# Nanobody substitutions at a strand edge of 8-oxo-dGTP diphosphatase

The nanobody covers a surface of 8-oxo-dGTP diphosphatase built from β-strands and neighboring loops, with exposed backbone, a patch of aromatic side chains and charged residues at the rim. All structures and binding outcomes here are computed predictions, not measurements.

Target sequence: MKHLEVVAGIIEFGGKILCLQKNVGKYDYISYKFEFPGGKVEPGESHCQALMRELNEELAMDIKIREQDFYMTVDHSYPDFEITLHSFLCRVNDCTFTLKEHKSFIWLKKMDLLRVEWAAADLPIVKKLMDDIV

Starting nanobody: EVQLVESGGGLVQPGGSLRLSCAASGSISSIGIMAWYRQAPGKGRELVAGIIAGRIKFYADSVKGRFTISRDNAKNTLYLQMNSLRPEDTAVYYCAFTRDPDRPSTDPDYWGQGTLVTVSS

Predicted starting complex, target first:
Amino acid sequence: MKHLEVVAGIIEFGGKILCLQKNVGKYDYISYKFEFPGGKVEPGESHCQALMRELNEELAMDIKIREQDFYMTVDHSYPDFEITLHSFLCRVNDCTFTLKEHKSFIWLKKMDLLRVEWAAADLPIVKKLMDDIV
Amino acid sequence: EVQLVESGGGLVQPGGSLRLSCAASGSISSIGIMAWYRQAPGKGRELVAGIIAGRIKFYADSVKGRFTISRDNAKNTLYLQMNSLRPEDTAVYYCAFTRDPDRPSTDPDYWGQGTLVTVSS
């Protein structure tokens, strides 16, 4: 069983969180589902370095990520692979972004995050964010 | 209700520039999304550029570096400056507004009538 080490950015602006819809892919259980932006950690990278690289590659965002921004880790088993997902909070005041590979985006308040269908590995993060509503 | 009226389309040579304007009236909020979409002949509508809550800007990868979106809040007017135009930019361009950004980027609440941009020699 293949194991993936992955990082994700929880990008927040004005109380809303950037949610990205995946395009069609290899696996039905994640195609067109929503996820937080991110990607695989490459050899020699810290989690912060990987996330900054992935946010730039996928979204053309230049956001500094620090170890203290860590939010939570999720371990999840899909039918064809296992994933360990490390997430970081990324609050922004402004930014410019594009979508290079994702189908669409939506900015949702924490209370509204379940209005879209999430990839299973991202769901524990979604639930924690909803529990953190102040 | 919201009304959106586009202007500024026309015929231009490859490498040329156009500036599109979208005059918005009605209940336009600062927290929503104002955006430009385009539809080429025989294709679906695609999001070109948007301003989310007045602060976050989006550009389609195909137009980044060539197009600049801006908004004049005092005039309730959205602009799209289009530089280095290519034949593949030929499309009807639509202004769109989404009141609550909790909708997908492909599903705005309100549309303008569109303005045609033709890029050919």
């Amino acid at each position: 069983m293949k194991h993936l080490e992955v990082v994700a950015g929880i990008i927040e602006f004005g109380g809303k969180i950037l949610c990205l819809q995946k395009n069609v892919g290899k696996y039905d259980y994640i195609s067109y589902k929503f996820e937080f932006p991110g990607g695989k950690v490459e050899p020699g990278e810290s989690h912060c370095q990987a996330l900054m690289r992935e946010l730039n590659e996928e979204l053309a965002m230049d956001i500094k990520i620090r170890e203290q921004d860590f939010y939570m880790t999720v371990d999840h088993s899909y039918p064809d692979f296992e994933i360990t997902l490390h997430s970081f909070l990324c609050r922004v005041n402004d930014c410019t972004f594009t979508l290079k590979e994702h189908k669409s985006f939506i900015w949702l308040k924490k209370m509204d995050l379940l209005r879209v269908e999430w990839a299973a590995a991202d769901l524990p993060i979604v639930k924690k964010l909803m529990d953190d509503i102040v | 209700e919201v009304q959106l009226v586009e202007s500024g389309g026309g015929l231009v040579q490859p490498g040329g520039s156009l500036r599109l304007s979208c005059a918005a009236s009605g209940s336009i909020s600062s927290i929503g999304i104002m955006a430009w979409y385009r539809q080429a002949p025989g294709k679906g509508r695609e999001l070109v550029a948007g301003i989310i809550a007045g602060r976050i800007k989006f550009y389609a990868d195909s137009v980044k570096g060539r197009f600049t979106i801006s908004r004049d809040n005092a005039k309730n007017t959205l602009y799209l400056q289009m530089n280095s135009l290519r034949p593949e930019d030929t499309a009807v361009y639509y202004c769109a507004f989404t009141r609550d950004p909790d909708r997908p980027s492909t599903d705005p609440d309100y549309w303008g009538q569109g303005t045609l941009v033709t890029v050919s020699s």

Numbering runs sequentially along each chain and follows no antibody scheme. In the starting model, CDR2 pairs with the target strand around F97 and rests on target F13, F97, F105 and W107. CDR3 meets target K16, F105, I106 and R115. Each trial is compared with the baseline, the best design up to that point. Substitutions are always in the binder.

## CDR2 and CDR3 at the strand edges

Trial 1 makes Y59→H + R103→K + P104→A. Binder Y59 lies against target T96 and hydrogen-bonds through its backbone to F97 and T98. Binder R103 grazes target F105 and I106, and P104 rests on I106. Predicted binding is greatly reduced. H59 keeps the backbone bonds but leaves T96, while K103 and A104 make no lasting contact. Lost packing is a plausible cause, though no single substitution can be blamed.

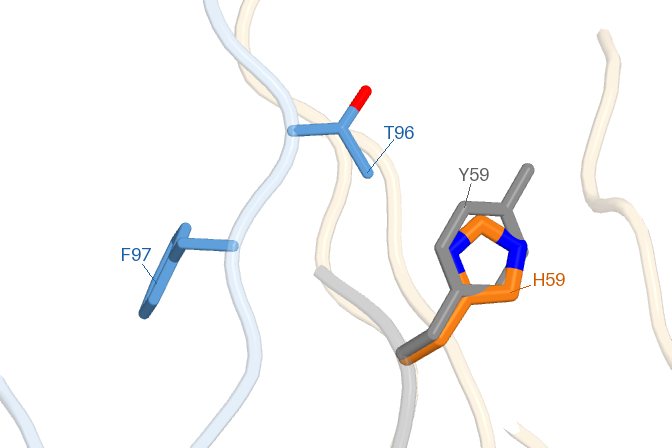
Y59→H beside target T96 and F97, with the old side chain in gray, the new one in orange and target residues in blue. The close-ups each come from a single predicted structure, whose polar contacts are dashed; the text goes by what most predictions agree on, which may be fewer bonds.

Trial 2 combines I52→F + K57→H + F58→G. Binder I52 touches target F97, F105 and W107, K57 pairs with the backbone of C95 and F97, and F58 covers F97, T98, L99 and F105. The calculation strongly disfavors the variant and gives it no reliable placement. Glycine removes a large hydrophobic group and is a poor strand former, while F52 may crowd the aromatic patch.

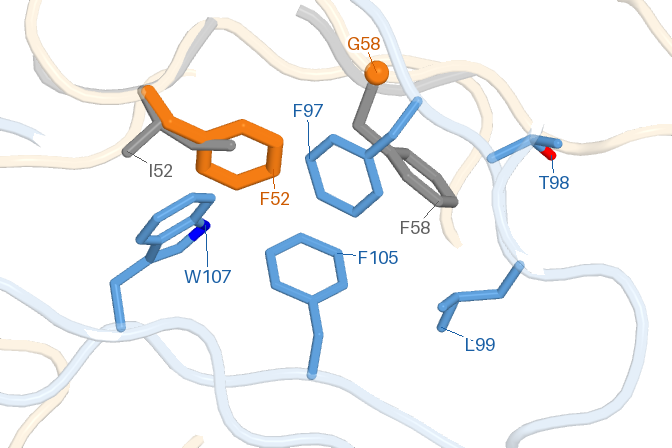
I52→F and F58→G, overlaid on the baseline pose near target F97, L99, F105 and W107.

In trial 3, R55→G + D102→W + P104→N replaces the binder residues that form salt bridges with target D94 and R115, along with the proline on I106. Computed binding goes down sharply. The binding mode is uncertain, so new contacts cannot be assigned. Removing charge pairs while loosening both loops may be too disruptive.

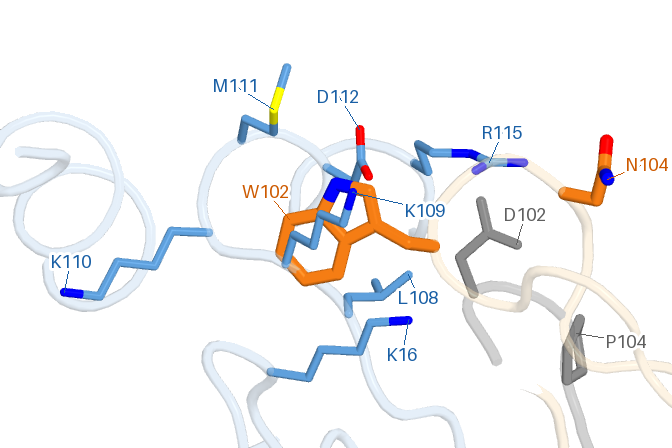
D102→W and P104→N, overlaid on the baseline pose near target K16, L108, D112 and R115.

## The middle of CDR3

Trial 4 tests P101→M, where the proline touches only target K16. The substitution is expected to enhance affinity. M101 keeps that contact and also reaches target W107, suggesting that a long, flexible, nonpolar side chain covers aromatic surface that proline cannot. This variant becomes the baseline.

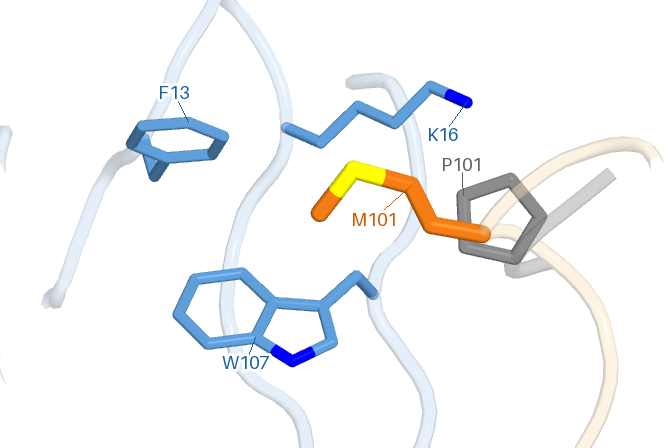
P101→M beside target F13, K16 and W107.

Trial 5 changes the next residue, D102→Y. The aspartate sits near the like charge of target D112, but forms a salt bridge and a backbone hydrogen bond with target R115. Predicted binding is reduced, so D102 stays. The tyrosine lies against target K16, L108 and K109 and hydrogen-bonds to K109. These additions apparently fail to make up for losing the R115 pairing.

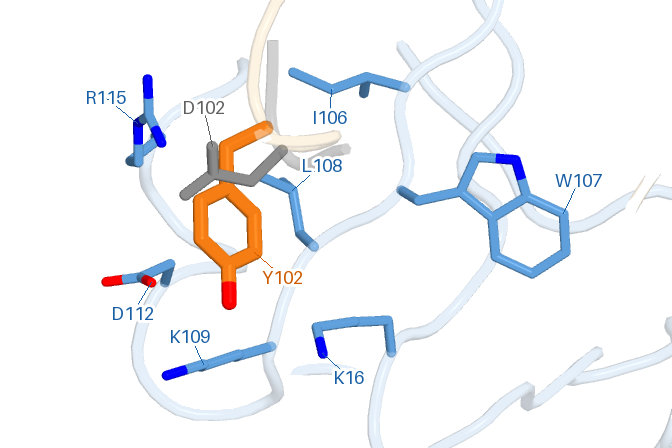
D102→Y among target K16, L108, K109, D112 and R115.

## The aromatic patch and its neighbors

Trial 6 introduces R55→S + F58→M + S105→M. Binder R55 rests on target F13, F58 spans F97 through L99 and F105, and S105 hydrogen-bonds to the backbone of target F105. This set is expected to reduce affinity substantially. S55 touches target F13 and D94, M58 retains only F97 and F105, and M105 touches F105 without the hydrogen bonds. Binder framework residues L47 and D61 also lose their contacts, so the cost may be spread across the interface.

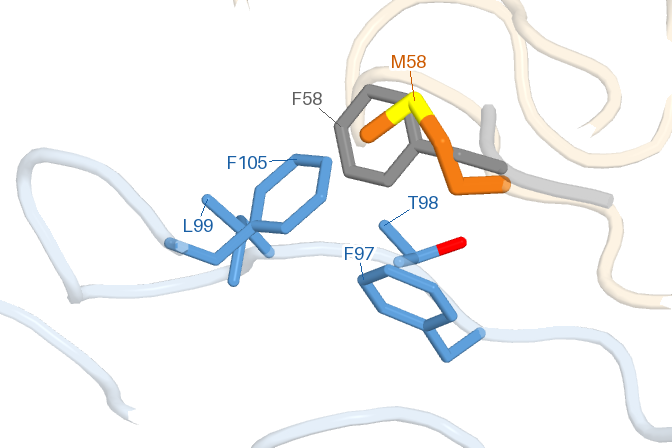
F58→M beside target F97, T98, L99 and F105.

Trial 7 applies I56→L + D100→L + P104→Y. Binder I56 nestles among target F13, D94, C95 and F97, D100 forms a salt bridge with K16, and P104 contacts I106. Computed binding falls steeply, and the model settles on no dependable pose. Altered branching, a lost charge and a bulky replacement for proline could each contribute.

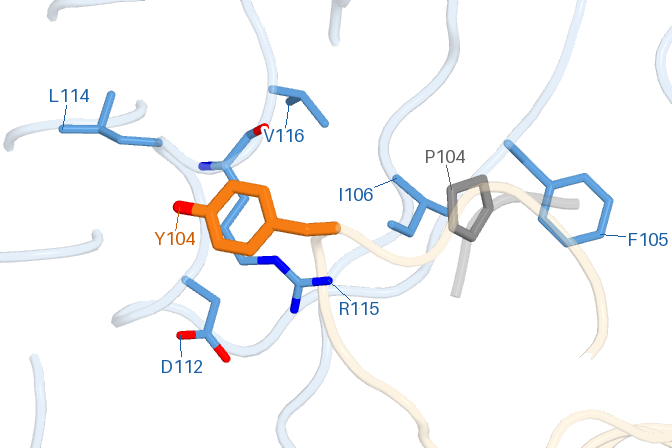
P104→Y, overlaid on the baseline pose near target F105, I106, D112 and R115.

Trial 8 is I52→T + F58→H + P104→L. The first two positions cover target F97 and F105, and the third touches I106. The combination is heavily disfavored by the calculation. Its placement is unresolved, but polar threonine and histidine would probably suit the aromatic patch poorly. Losing the proline may also reshape CDR3.

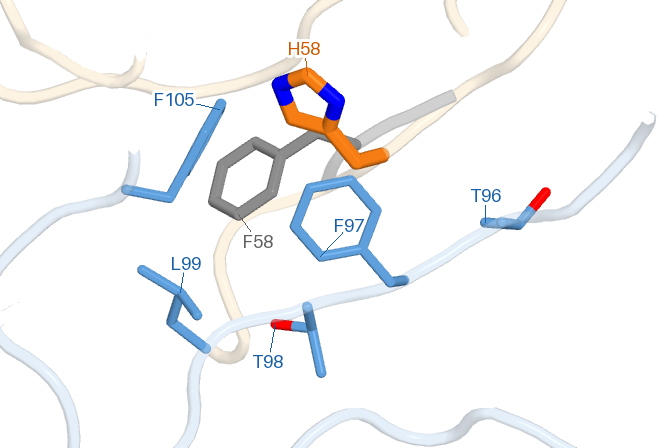
F58→H, overlaid on the baseline pose near target F97, L99 and F105.

## Loop positions at the margins

Trial 9 makes G54→D + T98→S + R99→P, at binder positions with no persistent target contact. Predicted binding is improved, and all three substitutions join M101 in the baseline. The new residues make no lasting contact either, but CDR2 adjusts. Binder R55 now touches target D94 and gains a backbone hydrogen bond with C95, and I56 trades D94 for W107. Binder I52 leaves target F97, and L47 leaves F105. An effect on loop shape is plausible, perhaps including stiffening by proline, but the substitutions are not tested separately.

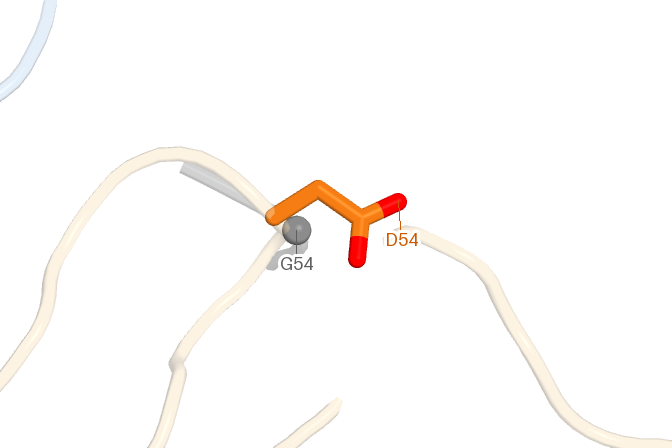
G54→D, with no target residue close enough to be drawn.

Trial 10 tests R103→W, replacing an arginine that only brushes target F105 and I106. A large drop in computed binding follows. The tryptophan does contact target F105 and W107, but the binder shifts, and its I52, Y59 and D61 lose interactions with target F105, L99 and T98, respectively. The large ring seems to gain its place at the expense of the existing fit.

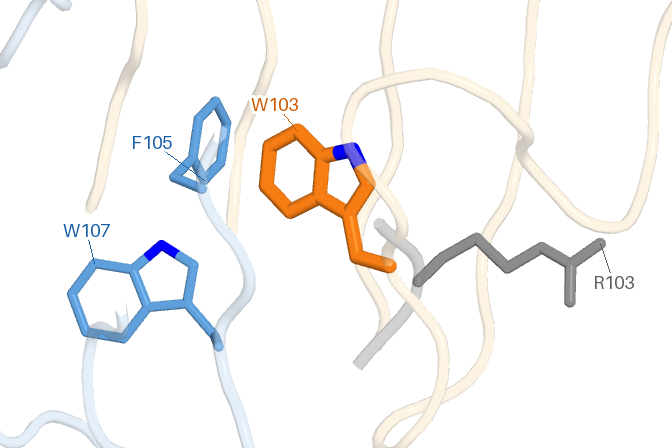
R103→W beside target F105 and W107.

## Side chains along CDR2

Trial 11 examines R55→M. In this baseline, the arginine lies against target F13 and D94 and bonds to the C95 backbone, without the salt bridge of the starting model. Predicted binding is essentially unchanged, and R55 is retained. Methionine reproduces these contacts, with some rearrangement elsewhere, which suggests that the positive charge is dispensable here.

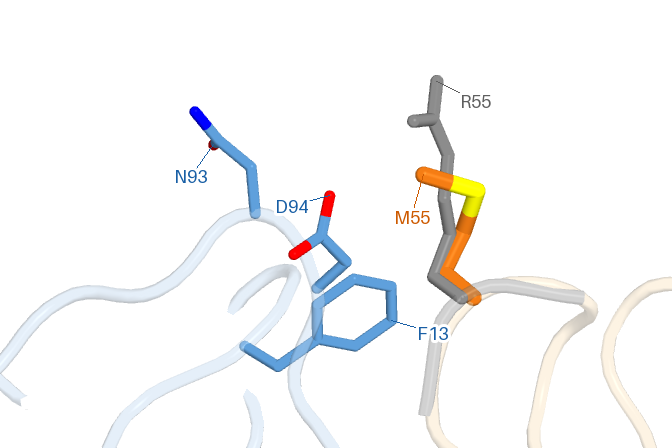
R55→M beside target F13, N93 and D94.

Trial 12 makes F58→M alone, where the ring sits on target F97 and F105. The calculation disfavors it. Methionine touches the same residues, but amid other shifts binder I52 leaves target F105 and A53 leaves F13. A flat, rigid ring probably fits this aromatic pair better than a flexible chain does.

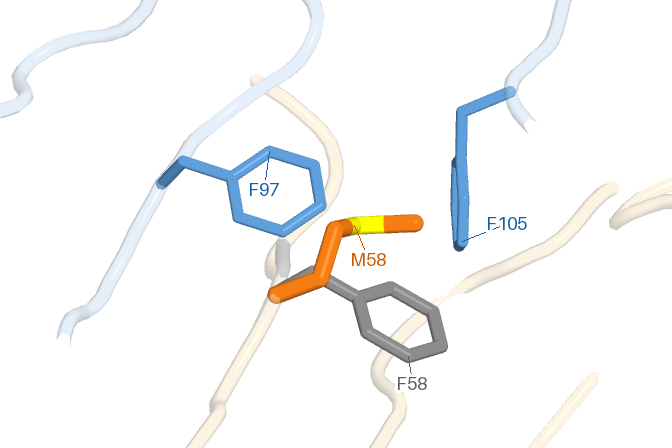
F58→M against target F97 and F105.

## Loop contacts around target F105 and F13

Trial 13 is S105→R. The binder serine rests on target F105 and hydrogen-bonds to its backbone through both main chain and hydroxyl. Affinity is expected to fall markedly. R105 holds no stable contact, and even the main-chain bond disappears. A long, charged side chain probably cannot fit where serine approaches the strand so closely.

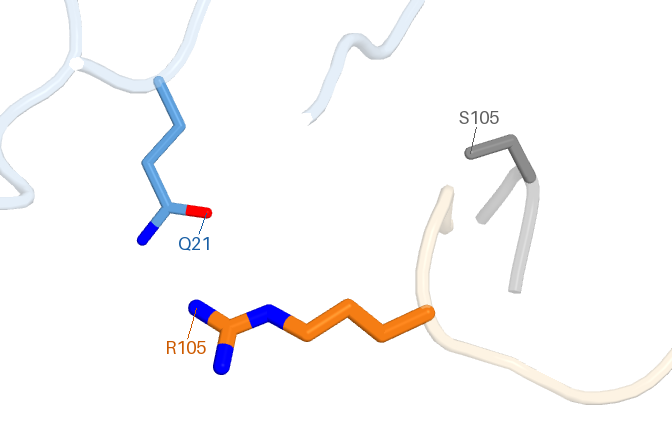
S105→R near target Q21, with the baseline binder overlaid on the variant's pose.

Trial 14 brings together F58→L + R103→K + S105→A, three binder positions that all touch target F105, though R103 does so only lightly. Predicted binding is much reduced. L58 still meets target F97 and F105, K103 just reaches I106, and A105 touches F105 without hydrogen bonds. Binder D100 regains a salt bridge with target K16, while R55 loses its bond to C95. The result is consistent with a need for the ring and the serine, without isolating either.

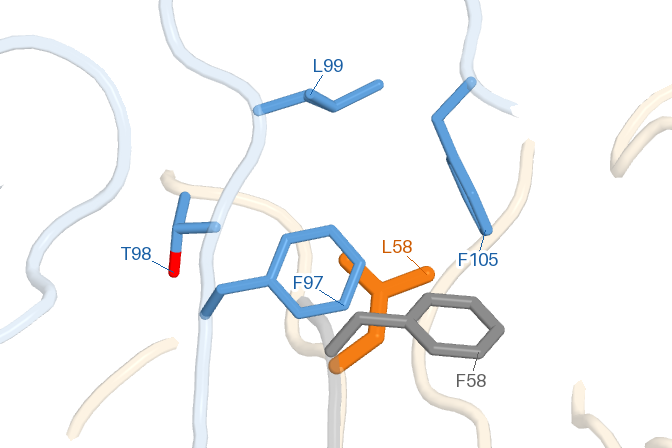
F58→L beside target F97, T98, L99 and F105.

Trial 15 restores the starting residue with M101→P. The methionine now contacts target F13, K16 and W107. Computed binding goes down. Proline touches K16 alone, supporting the inference from trial 4 that reaching the aromatic surface is useful.

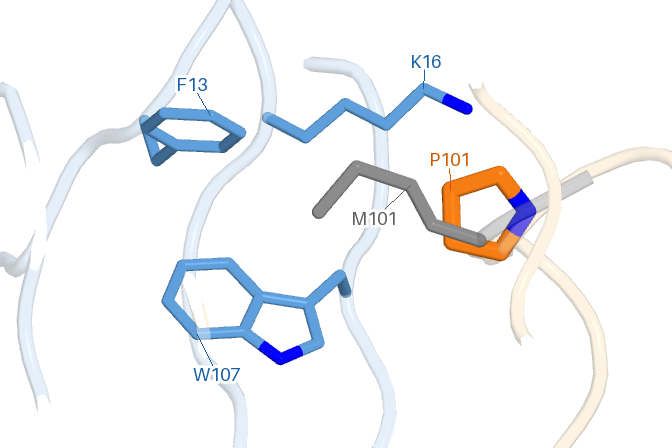
M101→P beside target F13, K16 and W107.

Trial 16 makes R55→L + K57→D + F58→Y. Binder R55 and K57 pair with the target backbone at C95 and F97, and F58 covers F97 and F105. The variant is strongly disfavored by the calculation, with no trustworthy pose from which to read contacts. Aspartate tends to destabilize strands, and the tyrosine hydroxyl may be awkward to bury, but the cause remains open.

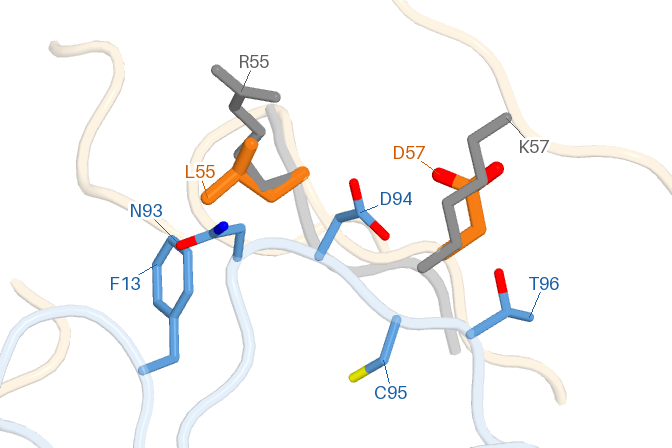
R55→L and K57→D, overlaid on the baseline pose near target F13, D94, C95 and T96.

## The resulting interface

The best design comes from trial 9 and carries G54→D + T98→S + R99→P + P101→M. Its interface is modelled with confidence, and its predicted binding is greatly improved over the start.

Final nanobody: EVQLVESGGGLVQPGGSLRLSCAASGSISSIGIMAWYRQAPGKGRELVAGIIADRIKFYADSVKGRFTISRDNAKNTLYLQMNSLRPEDTAVYYCAFSPDMDRPSTDPDYWGQGTLVTVSS

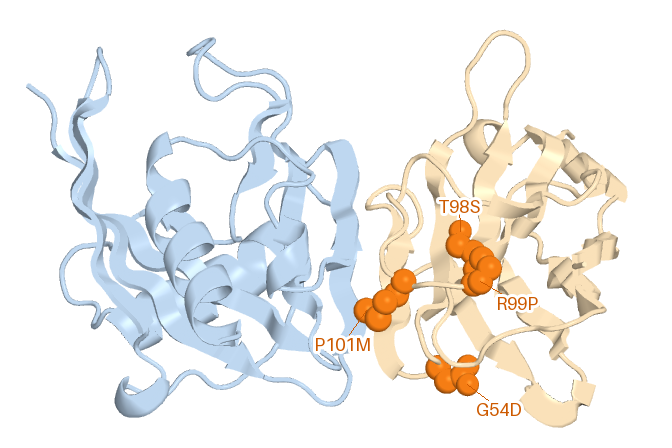
The final complex, with the target in pale blue, the binder in pale orange and side chains that differ from the start as orange spheres.

The predictions favor a binder that pairs its CDR2 backbone, at positions 55, 57 and 59, with target C95, F97 and L99, while covering target F13, F97, F105 and W107 with nonpolar side chains. Phenylalanine is preferred at binder position 58, and the longer reach of methionine is preferred to proline at 101. Binder I52, I56 and P104 also supply packing, although they are changed only in combinations. Position 55 accepts either arginine or methionine.

In CDR3, the calculation favors a small serine at 105, bonded to the backbone of target F105, and aspartate at 102, paired with target R115. The D54, S98 and P99 set is favored as a group despite lying off the contact surface. On these predictions, the changes to avoid are tryptophan at 103, arginine at 105, tyrosine in place of the charge at 102, loss of the ring at 58, and simultaneous replacement of several contacting residues.